A tryptophan lies among the tyrosines and phenylalanines of the binding site on this target, a peptidyl-prolyl cis-trans isomerase from Alteromonadaceae. The binder was a 64-residue miniprotein. Every structure and verdict here came from computation, and no affinity was measured.

Target sequence: MCSFNIALAEQFQFEIQQPNANLYSNGANHPSENYRKGQAFLMANAKKQGVVTTRSGLQYKILRKGKGQYPKSYNQVKVFYQGKTLDNKVFDSNINQKPITFGLNQVIKGWTEGLTKVSEGGRIELYIPSDLAYGAKGAPPAIGQHETLIFVIDLIKVY

Starting binder: MSKKLRLKLIVTFKNGEEKTFSKTYLHDGNYDFLSIRRQLIKKVKEYAKKNGLEYKSHKVELED

The predicted pose of the binder on its target:
Amino acid sequence: MCSFNIALAEQFQFEIQQPNANLYSNGANHPSENYRKGQAFLMANAKKQGVVTTRSGLQYKILRKGKGQYPKSYNQVKVFYQGKTLDNKVFDSNINQKPITFGLNQVIKGWTEGLTKVSEGGRIELYIPSDLAYGAKGAPPAIGQHETLIFVIDLIKVY
Amino acid sequence: MSKKLRLKLIVTFKNGEEKTFSKTYLHDGNYDFLSIRRQLIKKVKEYAKKNGLEYKSHKVELED
């Protein structure tokens, strides 16, 4: 997929600050700092209005209520999403492309749980501790060890 | 017991060429659908650039 840039991408840019000059192996080489920053972020974020902390430590905020059913962990879902690290670096997105469909049991634990909290047609923001994301190993080169991740997800369809 | 999965992106380029990009993985904390898809998309972009190709469409298949 070589293409990018549609109006939808511009909608997300105002909420994400991305330093383009220093996009090398950002968090991969700083695991203790990543963990500490994640814990501090999540502690502060848990107190913000609209943010729910679940028993697993996942945090989420509903940005738009949907009108359909809530997915269960065994469902397939169709989504648009954008993911970033705490440094506001976007590491993945399909907002410039077609939505993608996948099984909720095929993604990181934070997504599997988090998408059950929003109904079809809704939008959710997930704040995912590293233990519910890519953990101690990360997902190089974009996601370092012990990184807390932020996703905004549009749940288009549940199957 | 973790199941071995194969994610395939079957890409069609505007010149009519079709090429499959795939990777086999075990679903765990480091490997999930999105992370493997991200790796394959990078390979598609590199291949297209190297060969002067323009993307047209793709299909996604996940096999167990």
């Amino acid at each position: 997929m070589c293409s990018f840039n549609i109006a939808l991408a511009e909608q997300f840019q105002f909420e994400i600050q991305q330093p383009n000059a220093n996009l090398y192996s950002n968090g991969a080489n700083h695991p203790s700092e990543n963990y500490r920053k994640g814990q501090a972020f999540l502690m502060a974020n848990a107190k913000k209005q609209g943010v729910v902390t679940t028993r697993s430590g996942l945090q989420y905020k509903i940005l738009r209520k949907g009108k359909g059913q809530y997915p269960k962990s065994y469902n397939q879902v169709k989504v648009f999403y954008q993911g970033k690290t705490l440094d506001n670096k976007v590491f993945d997105s399909n907002i410039n492309q077609k939505p993608i469909t996948f099984g909720l049991n095929q993604v990181i634990k934070g997504w599997t749980e988090g998408l059950t909290k929003v109904s079809e047609g809704g939008r959710i923001e997930l704040y995912i501790p590293s233990d519910l994301a890519y953990g101690a190993k990360g997902a190089p080169p974009a996601i370092g060890q012990h990184e807390t991740l932020i996703f905004v997800i549009d749940l288009i369809k549940v199957y | 017991m973790s199941k071995k999965l194969r994610l395939k992106l079957i890409v069609t380029f505007k010149n009519g060429e079709e090429k499959t990009f795939s990777k086999t993985y075990l679903h765990d904390g480091n490997y999930d659908f999105l992370s493997i898809r991200r790796q394959l998309i990078k390979k598609v972009k590199e291949y297209a650039k190297k060969n002067g190709l323009e993307y047209k469409s793709h299909k996604v298949e996940l096999e167990d």

In the starting model, Leu34 of the binder's helix rested against target Tyr81, Val107 and Trp111. Binder Asp32 hydrogen-bonded to target Tyr134 and the backbone of Ile108, while binder Arg38 formed a salt bridge with target Asp92. Mutations below are all in the binder, and each mutant was compared with the working design, the best found up to that point.

## Position 42

Lys42Arg raised predicted affinity and entered the working design. The helix lysine had no stable partner, whereas arginine grazed target Pro140 and Pro141. Its flat guanidinium group may suit proline rings, although the binder also shifted.

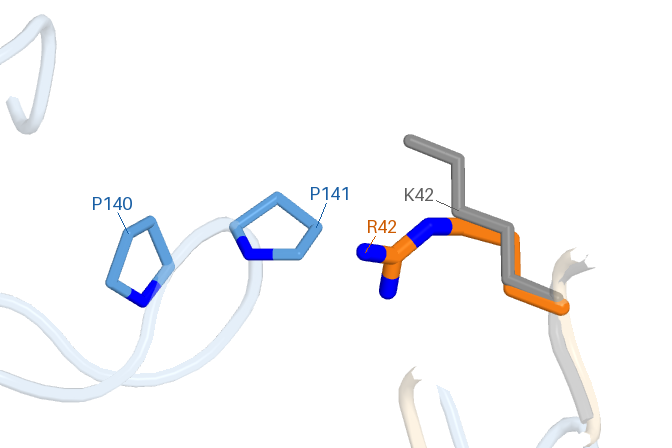
Lys42Arg near target Pro140 and Pro141, with the old side chain gray, the new one orange and target residues blue. Throughout, dashed lines are the polar contacts of just the one model drawn; only those that persist from model to model count as bonds in the text.

## Positions 27 and 62

His27Asn+Leu62Ile was computed to be unfavorable. In the loop, Asn27 kept histidine's hydrogen bond to the backbone of target Asn105 but lost Val107, and strand residue Ile62 only brushed target Gln106. As the binder moved, its Arg37 gained bonds to target Tyr81 and Asp92, but its Asn30 and Asp32 lost contacts, possibly outweighing that gain.

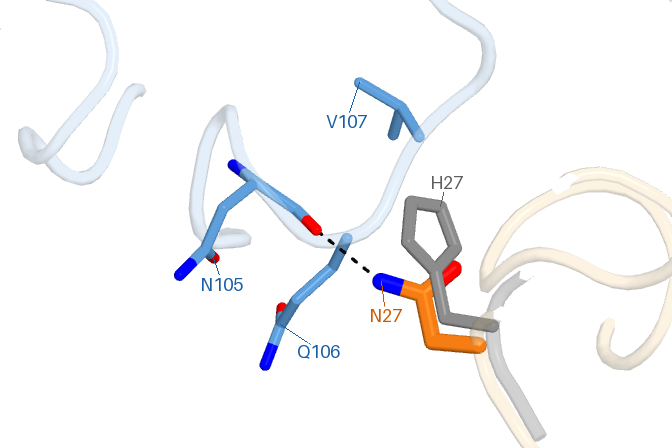
His27Asn beside target Asn105, Gln106 and Val107.

## Positions 27, 31, 33 and 62

With His27Asn+Tyr31Gln+Phe33Ala+Leu62Ile, predicted affinity rose, and all four mutations were kept. Ala33 preserved phenylalanine's packing on target Phe102 and Gln106 and its backbone hydrogen bond to Gln106, so the ring appeared dispensable. Position 31 had no lasting contact before or after. In the shifted pose, binder Leu34 reached target Phe102, and binder Arg37 again bonded to Tyr81 and Asp92, this time without the losses in the loop. Adding Tyr31Gln+Phe33Ala had thus reversed the previous result, though their shares could not be separated.

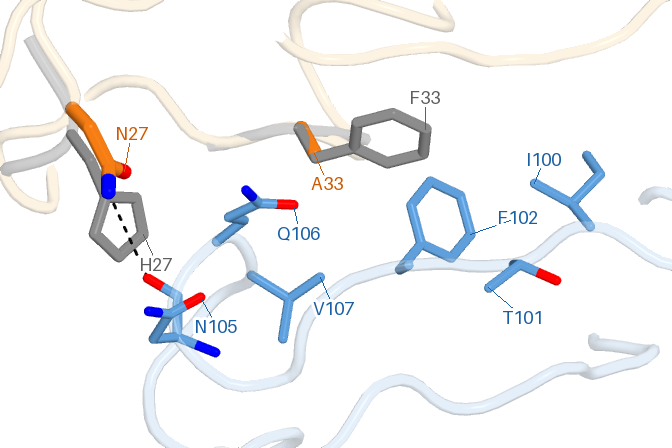
Phe33Ala and His27Asn with target Ile100 to Phe102 and Asn105 to Val107.

## Position 57

Ser57Asp was predicted to be neutral and was not adopted. Serine had skimmed target Lys98, and aspartate formed a salt bridge with it. An exposed charge pair may barely repay the cost of shedding water.

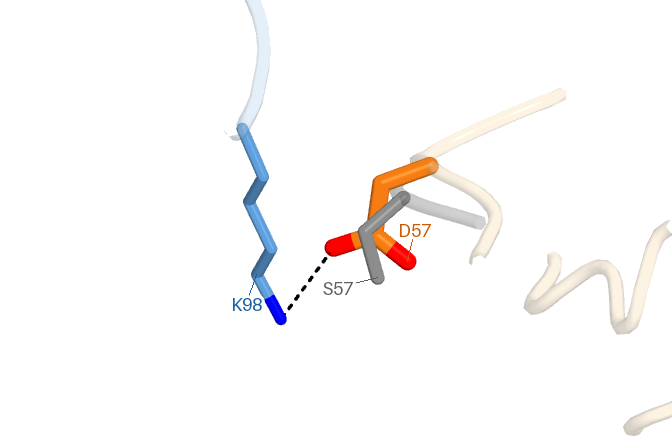
Ser57Asp next to target Lys98.

## Positions 57 and 62

Predicted affinity fell with Ser57Ala+Ile62Ala. Ala57 lost the faint contact with target Lys98, and Ala62 scarcely reached target Gln106, where isoleucine had packed. Binder Leu5 moved against Gln106, apparently without making up the loss.

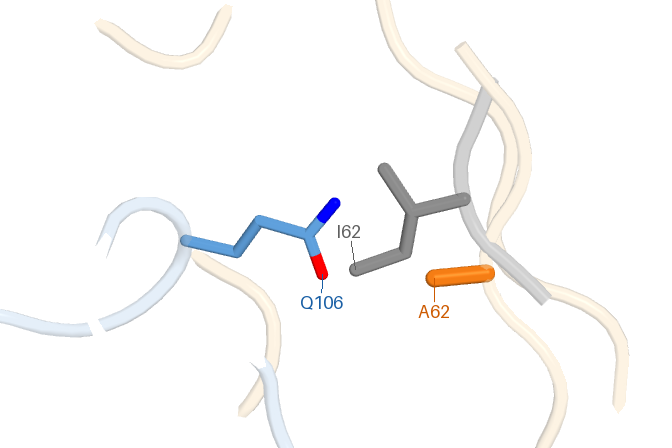
Ile62Ala facing target Gln106.

## Positions 27 and 34

Asn27Gly+Leu34Ile was predicted to be strongly deleterious. Glycine gave up the hydrogen bond to target Asn105 and probably loosened the loop. Ile34, which branches closer to the backbone than leucine, retained target Phe102, Val107 and Trp111 but lost Tyr81. Either mutation could have been responsible.

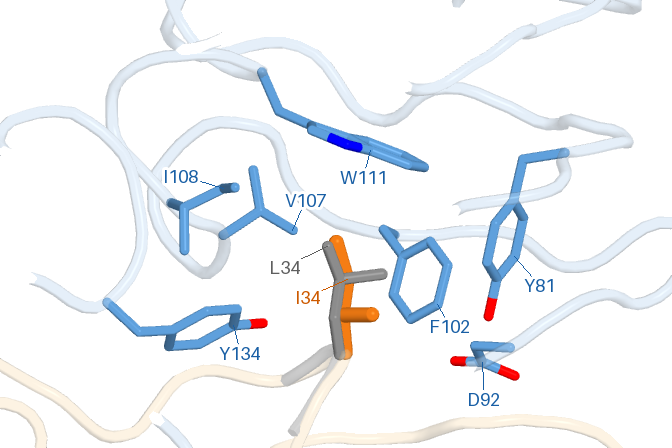
Leu34Ile among target residues including Tyr81, Phe102, Val107 and Trp111.

## Positions 5, 27, 42 and 62

Leu5Asp+Asn27Gln+Arg42Asn+Ile62Leu lowered predicted affinity. Gln27 still bonded to target Asn105, Leu62 added contact with target Phe102, and Asp5 grazed target Gln106 as leucine had. However, the shorter Asn42 no longer reached target Pro141, and binder Asp32 stopped packing on target Ile108. Those losses may have dominated.

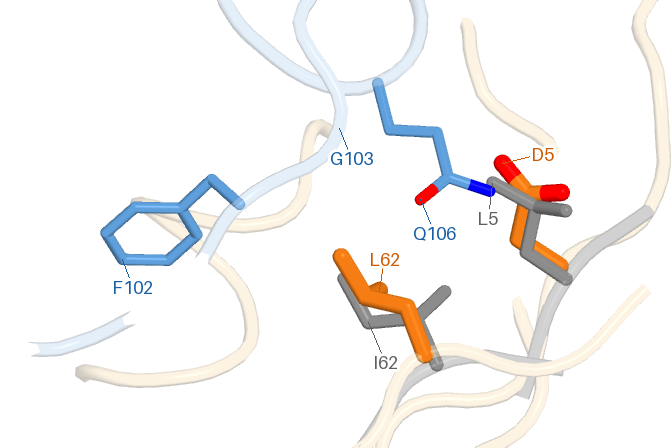
Ile62Leu and Leu5Asp near target Phe102, Gly103 and Gln106.

## Position 37

Arg37Tyr alone made predicted affinity fall sharply. From the helix, arginine had hydrogen-bonded to target Tyr81 and Gln97, paired with Asp92 and lain against Ile100. With tyrosine, the binder could not be placed reliably. A rigid, uncharged ring presumably could not replace a long cation serving several polar partners.

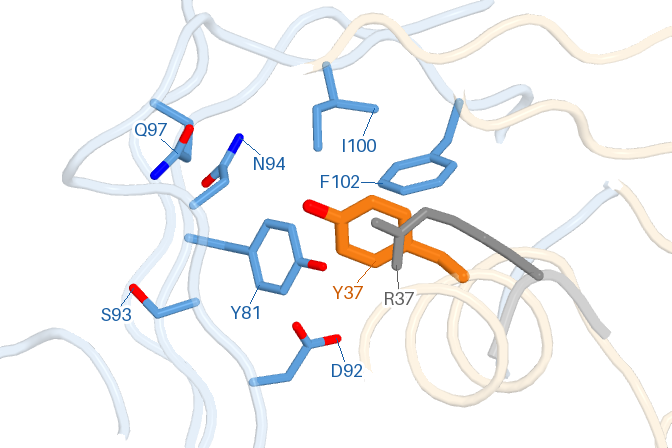
Arg37Tyr with target residues including Tyr81, Asp92, Gln97 and Ile100.

## Positions 32 and 62

Asp32Ile+Ile62Leu was computed to be highly unfavorable and yielded no trustworthy pose. Isoleucine's side chain cannot accept the hydrogen bonds that aspartate took from target Tyr134 and the Ile108 backbone. Since Leu62 had been accommodated in earlier models, losing Asp32 was the likelier cause, though it was not tested alone.

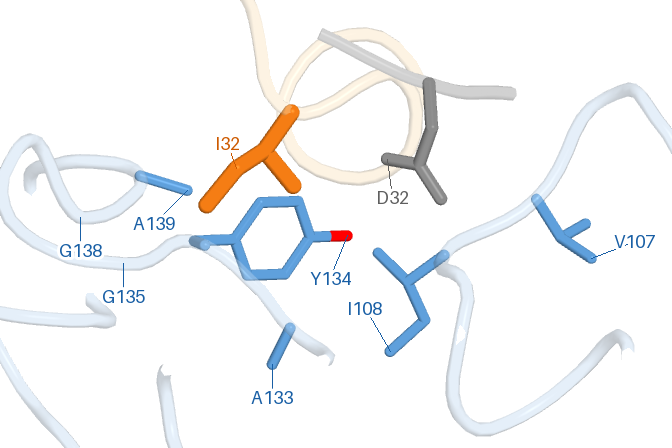
Asp32Ile laid onto the earlier pose, near target residues including Val107, Ile108 and Tyr134.

## Positions 5 and 25

Leu5Phe+Tyr25Phe was predicted to be beneficial and joined the working design. On neighboring strands, Phe5 lay against target Gln106, which leucine had only skimmed, and Phe25 made a new, light contact with it. Binder Leu34 exchanged target Val107 for Phe151, and binder Ile62 reached target Phe102. Fuller cover of the glutamine plausibly helped.

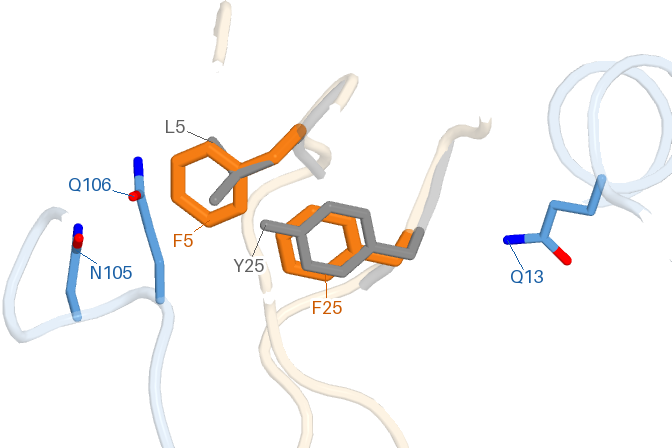
Leu5Phe and Tyr25Phe near target Gln13, Asn105 and Gln106.

## Positions 26 and 36

Predicted affinity rose with Leu26Ile+Ile36Val, and both were carried forward. Neither the loop position nor the helix position held a contact with the target, before or after, so the contacts did not explain the gain.

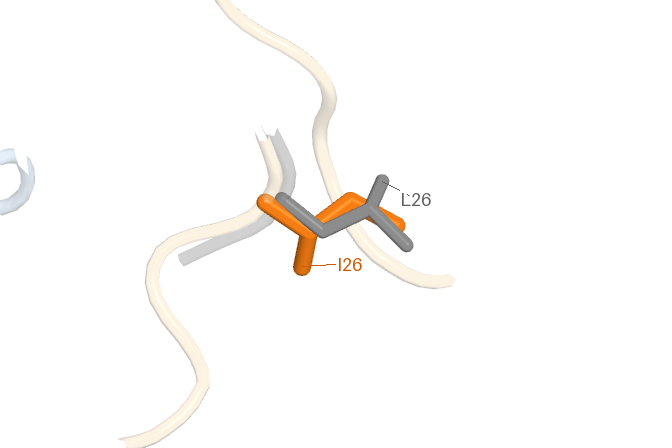
Leu26Ile, with no target residue close enough to be drawn.

## Positions 5 and 41

Phe5Lys+Ile41Leu was computed to be unfavorable. In the working design, Phe5 covered target Asn105 and Gln106, whereas lysine kept only Gln106. Helix position 41 stayed out of contact, which suggested, without proving, that the missing ring mattered.

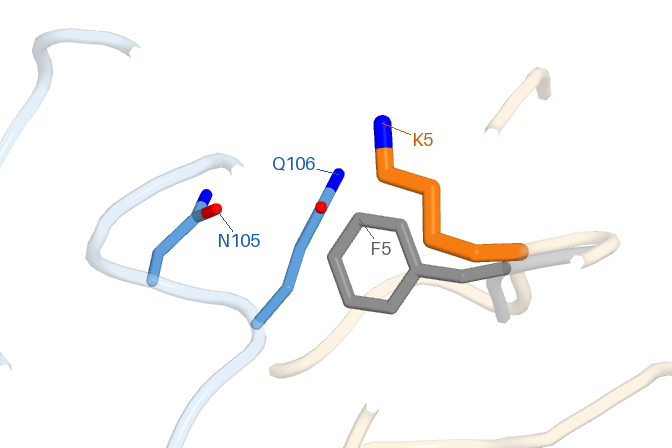
Phe5Lys beside target Asn105 and Gln106.

## Positions 5 and 42

Phe5Leu+Arg42Tyr reduced predicted affinity. Like lysine, Leu5 retained target Gln106 but lost Asn105. Tyr42 left target Pro141 for Ile16, so either change might have contributed.

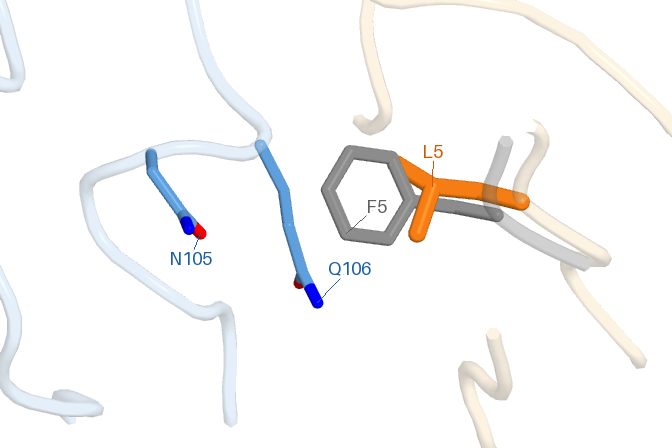
Phe5Leu beside target Asn105 and Gln106.

## Positions 37 and 62

Predicted affinity dropped steeply with Arg37Met+Ile62His. Methionine, long but uncharged, lost arginine's polar bonds and merely brushed target Ile100. His62 added hydrogen bonds to target Gln106 and the Thr101 backbone, but these apparently could not compensate.

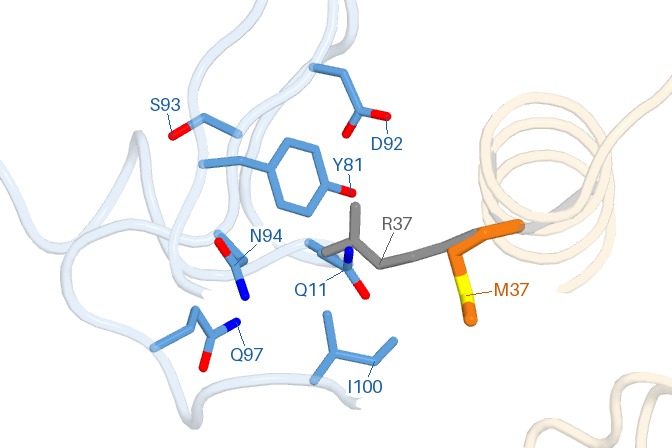
Arg37Met with target residues including Tyr81, Asp92, Gln97 and Ile100.

## Positions 34, 37, 44 and 56

Leu34Ile+Arg37Tyr+Val44Thr+Lys56His was predicted to be severely deleterious. Tyr37 leaned on target Asp92 and Ile100 without arginine's bonds, and Ile34 traded target Phe151 for Val107. Positions 44 and 56 remained off the interface. The binder shifted, and its Arg38 lost its bonds to target Asp92 and Tyr134. Given its effect alone, Arg37Tyr could account for much of the damage.

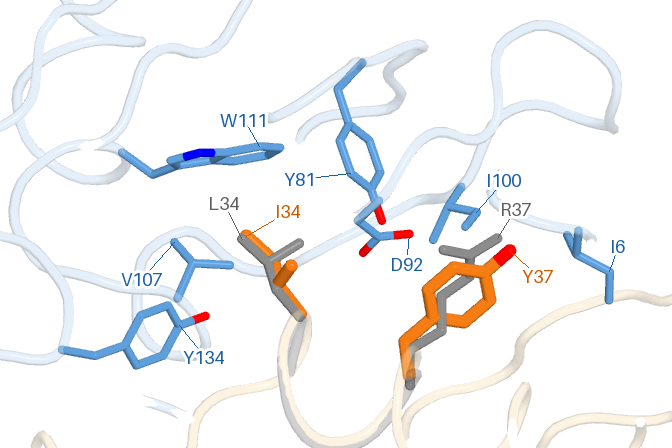
Leu34Ile and Arg37Tyr among target residues including Tyr81, Asp92, Ile100 and Trp111.

## Positions 37 and 38

Arg37Ser+Arg38Lys brought a large fall in predicted affinity. The short serine held no target contact. Lysine bonded to the backbone of target Phe91 but, despite its charge, did not reproduce arginine's links to Asp92 and Tyr134. Target Asp92 thereby lost its salt bridges to the helix, a likely reason for the fall.

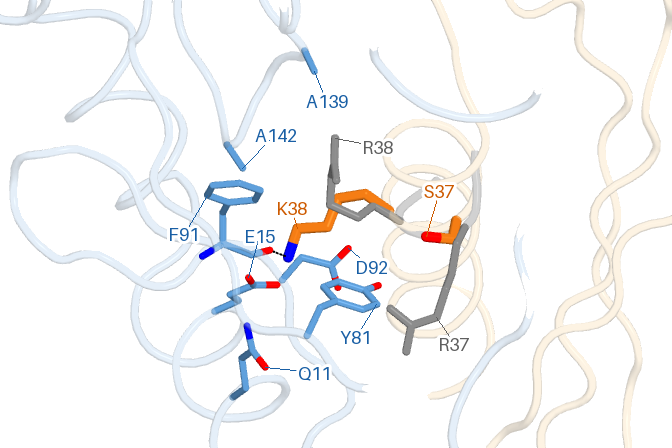
Arg38Lys and Arg37Ser near target residues including Tyr81, Phe91 and Asp92.

## What the target wants

The best design was the one reached with Leu26Ile+Ile36Val. It carried Leu5Phe+Tyr25Phe+Leu26Ile+His27Asn+Tyr31Gln+Phe33Ala+Ile36Val+Lys42Arg+Leu62Ile, and had a confidently modelled interface and far higher predicted affinity than the start.

Final binder: MSKKFRLKLIVTFKNGEEKTFSKTFINDGNQDALSVRRQLIRKVKEYAKKNGLEYKSHKVEIED

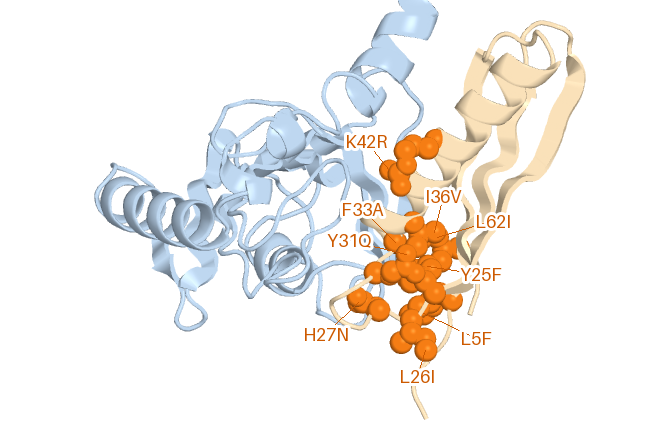
The final complex, with the target pale blue, the binder pale orange and side chains that differ from the start as orange spheres.

The predictions favored a hydrophobic anchor ringed by precise polar contacts. The clearest requirement was binder Arg37, joining target Tyr81, Asp92 and Gln97. Evidence from combined mutations also favored binder Arg38 against target Asp92 and Tyr134, Asp32 bonding to target Ile108 and Tyr134, and Leu34 among the target's aromatic rings.

Around target Asn105 and Gln106, the models preferred an aromatic residue at binder position 5, a hydrogen-bonding one at 27 and a sizable aliphatic one at 62, while alanine sufficed at 33. Arginine suited position 42, beside target Pro141. The predictions argued against removing the charge at 32 or 37 and, less directly, against isoleucine at 34. An extra salt bridge to target Lys98 brought no computed benefit.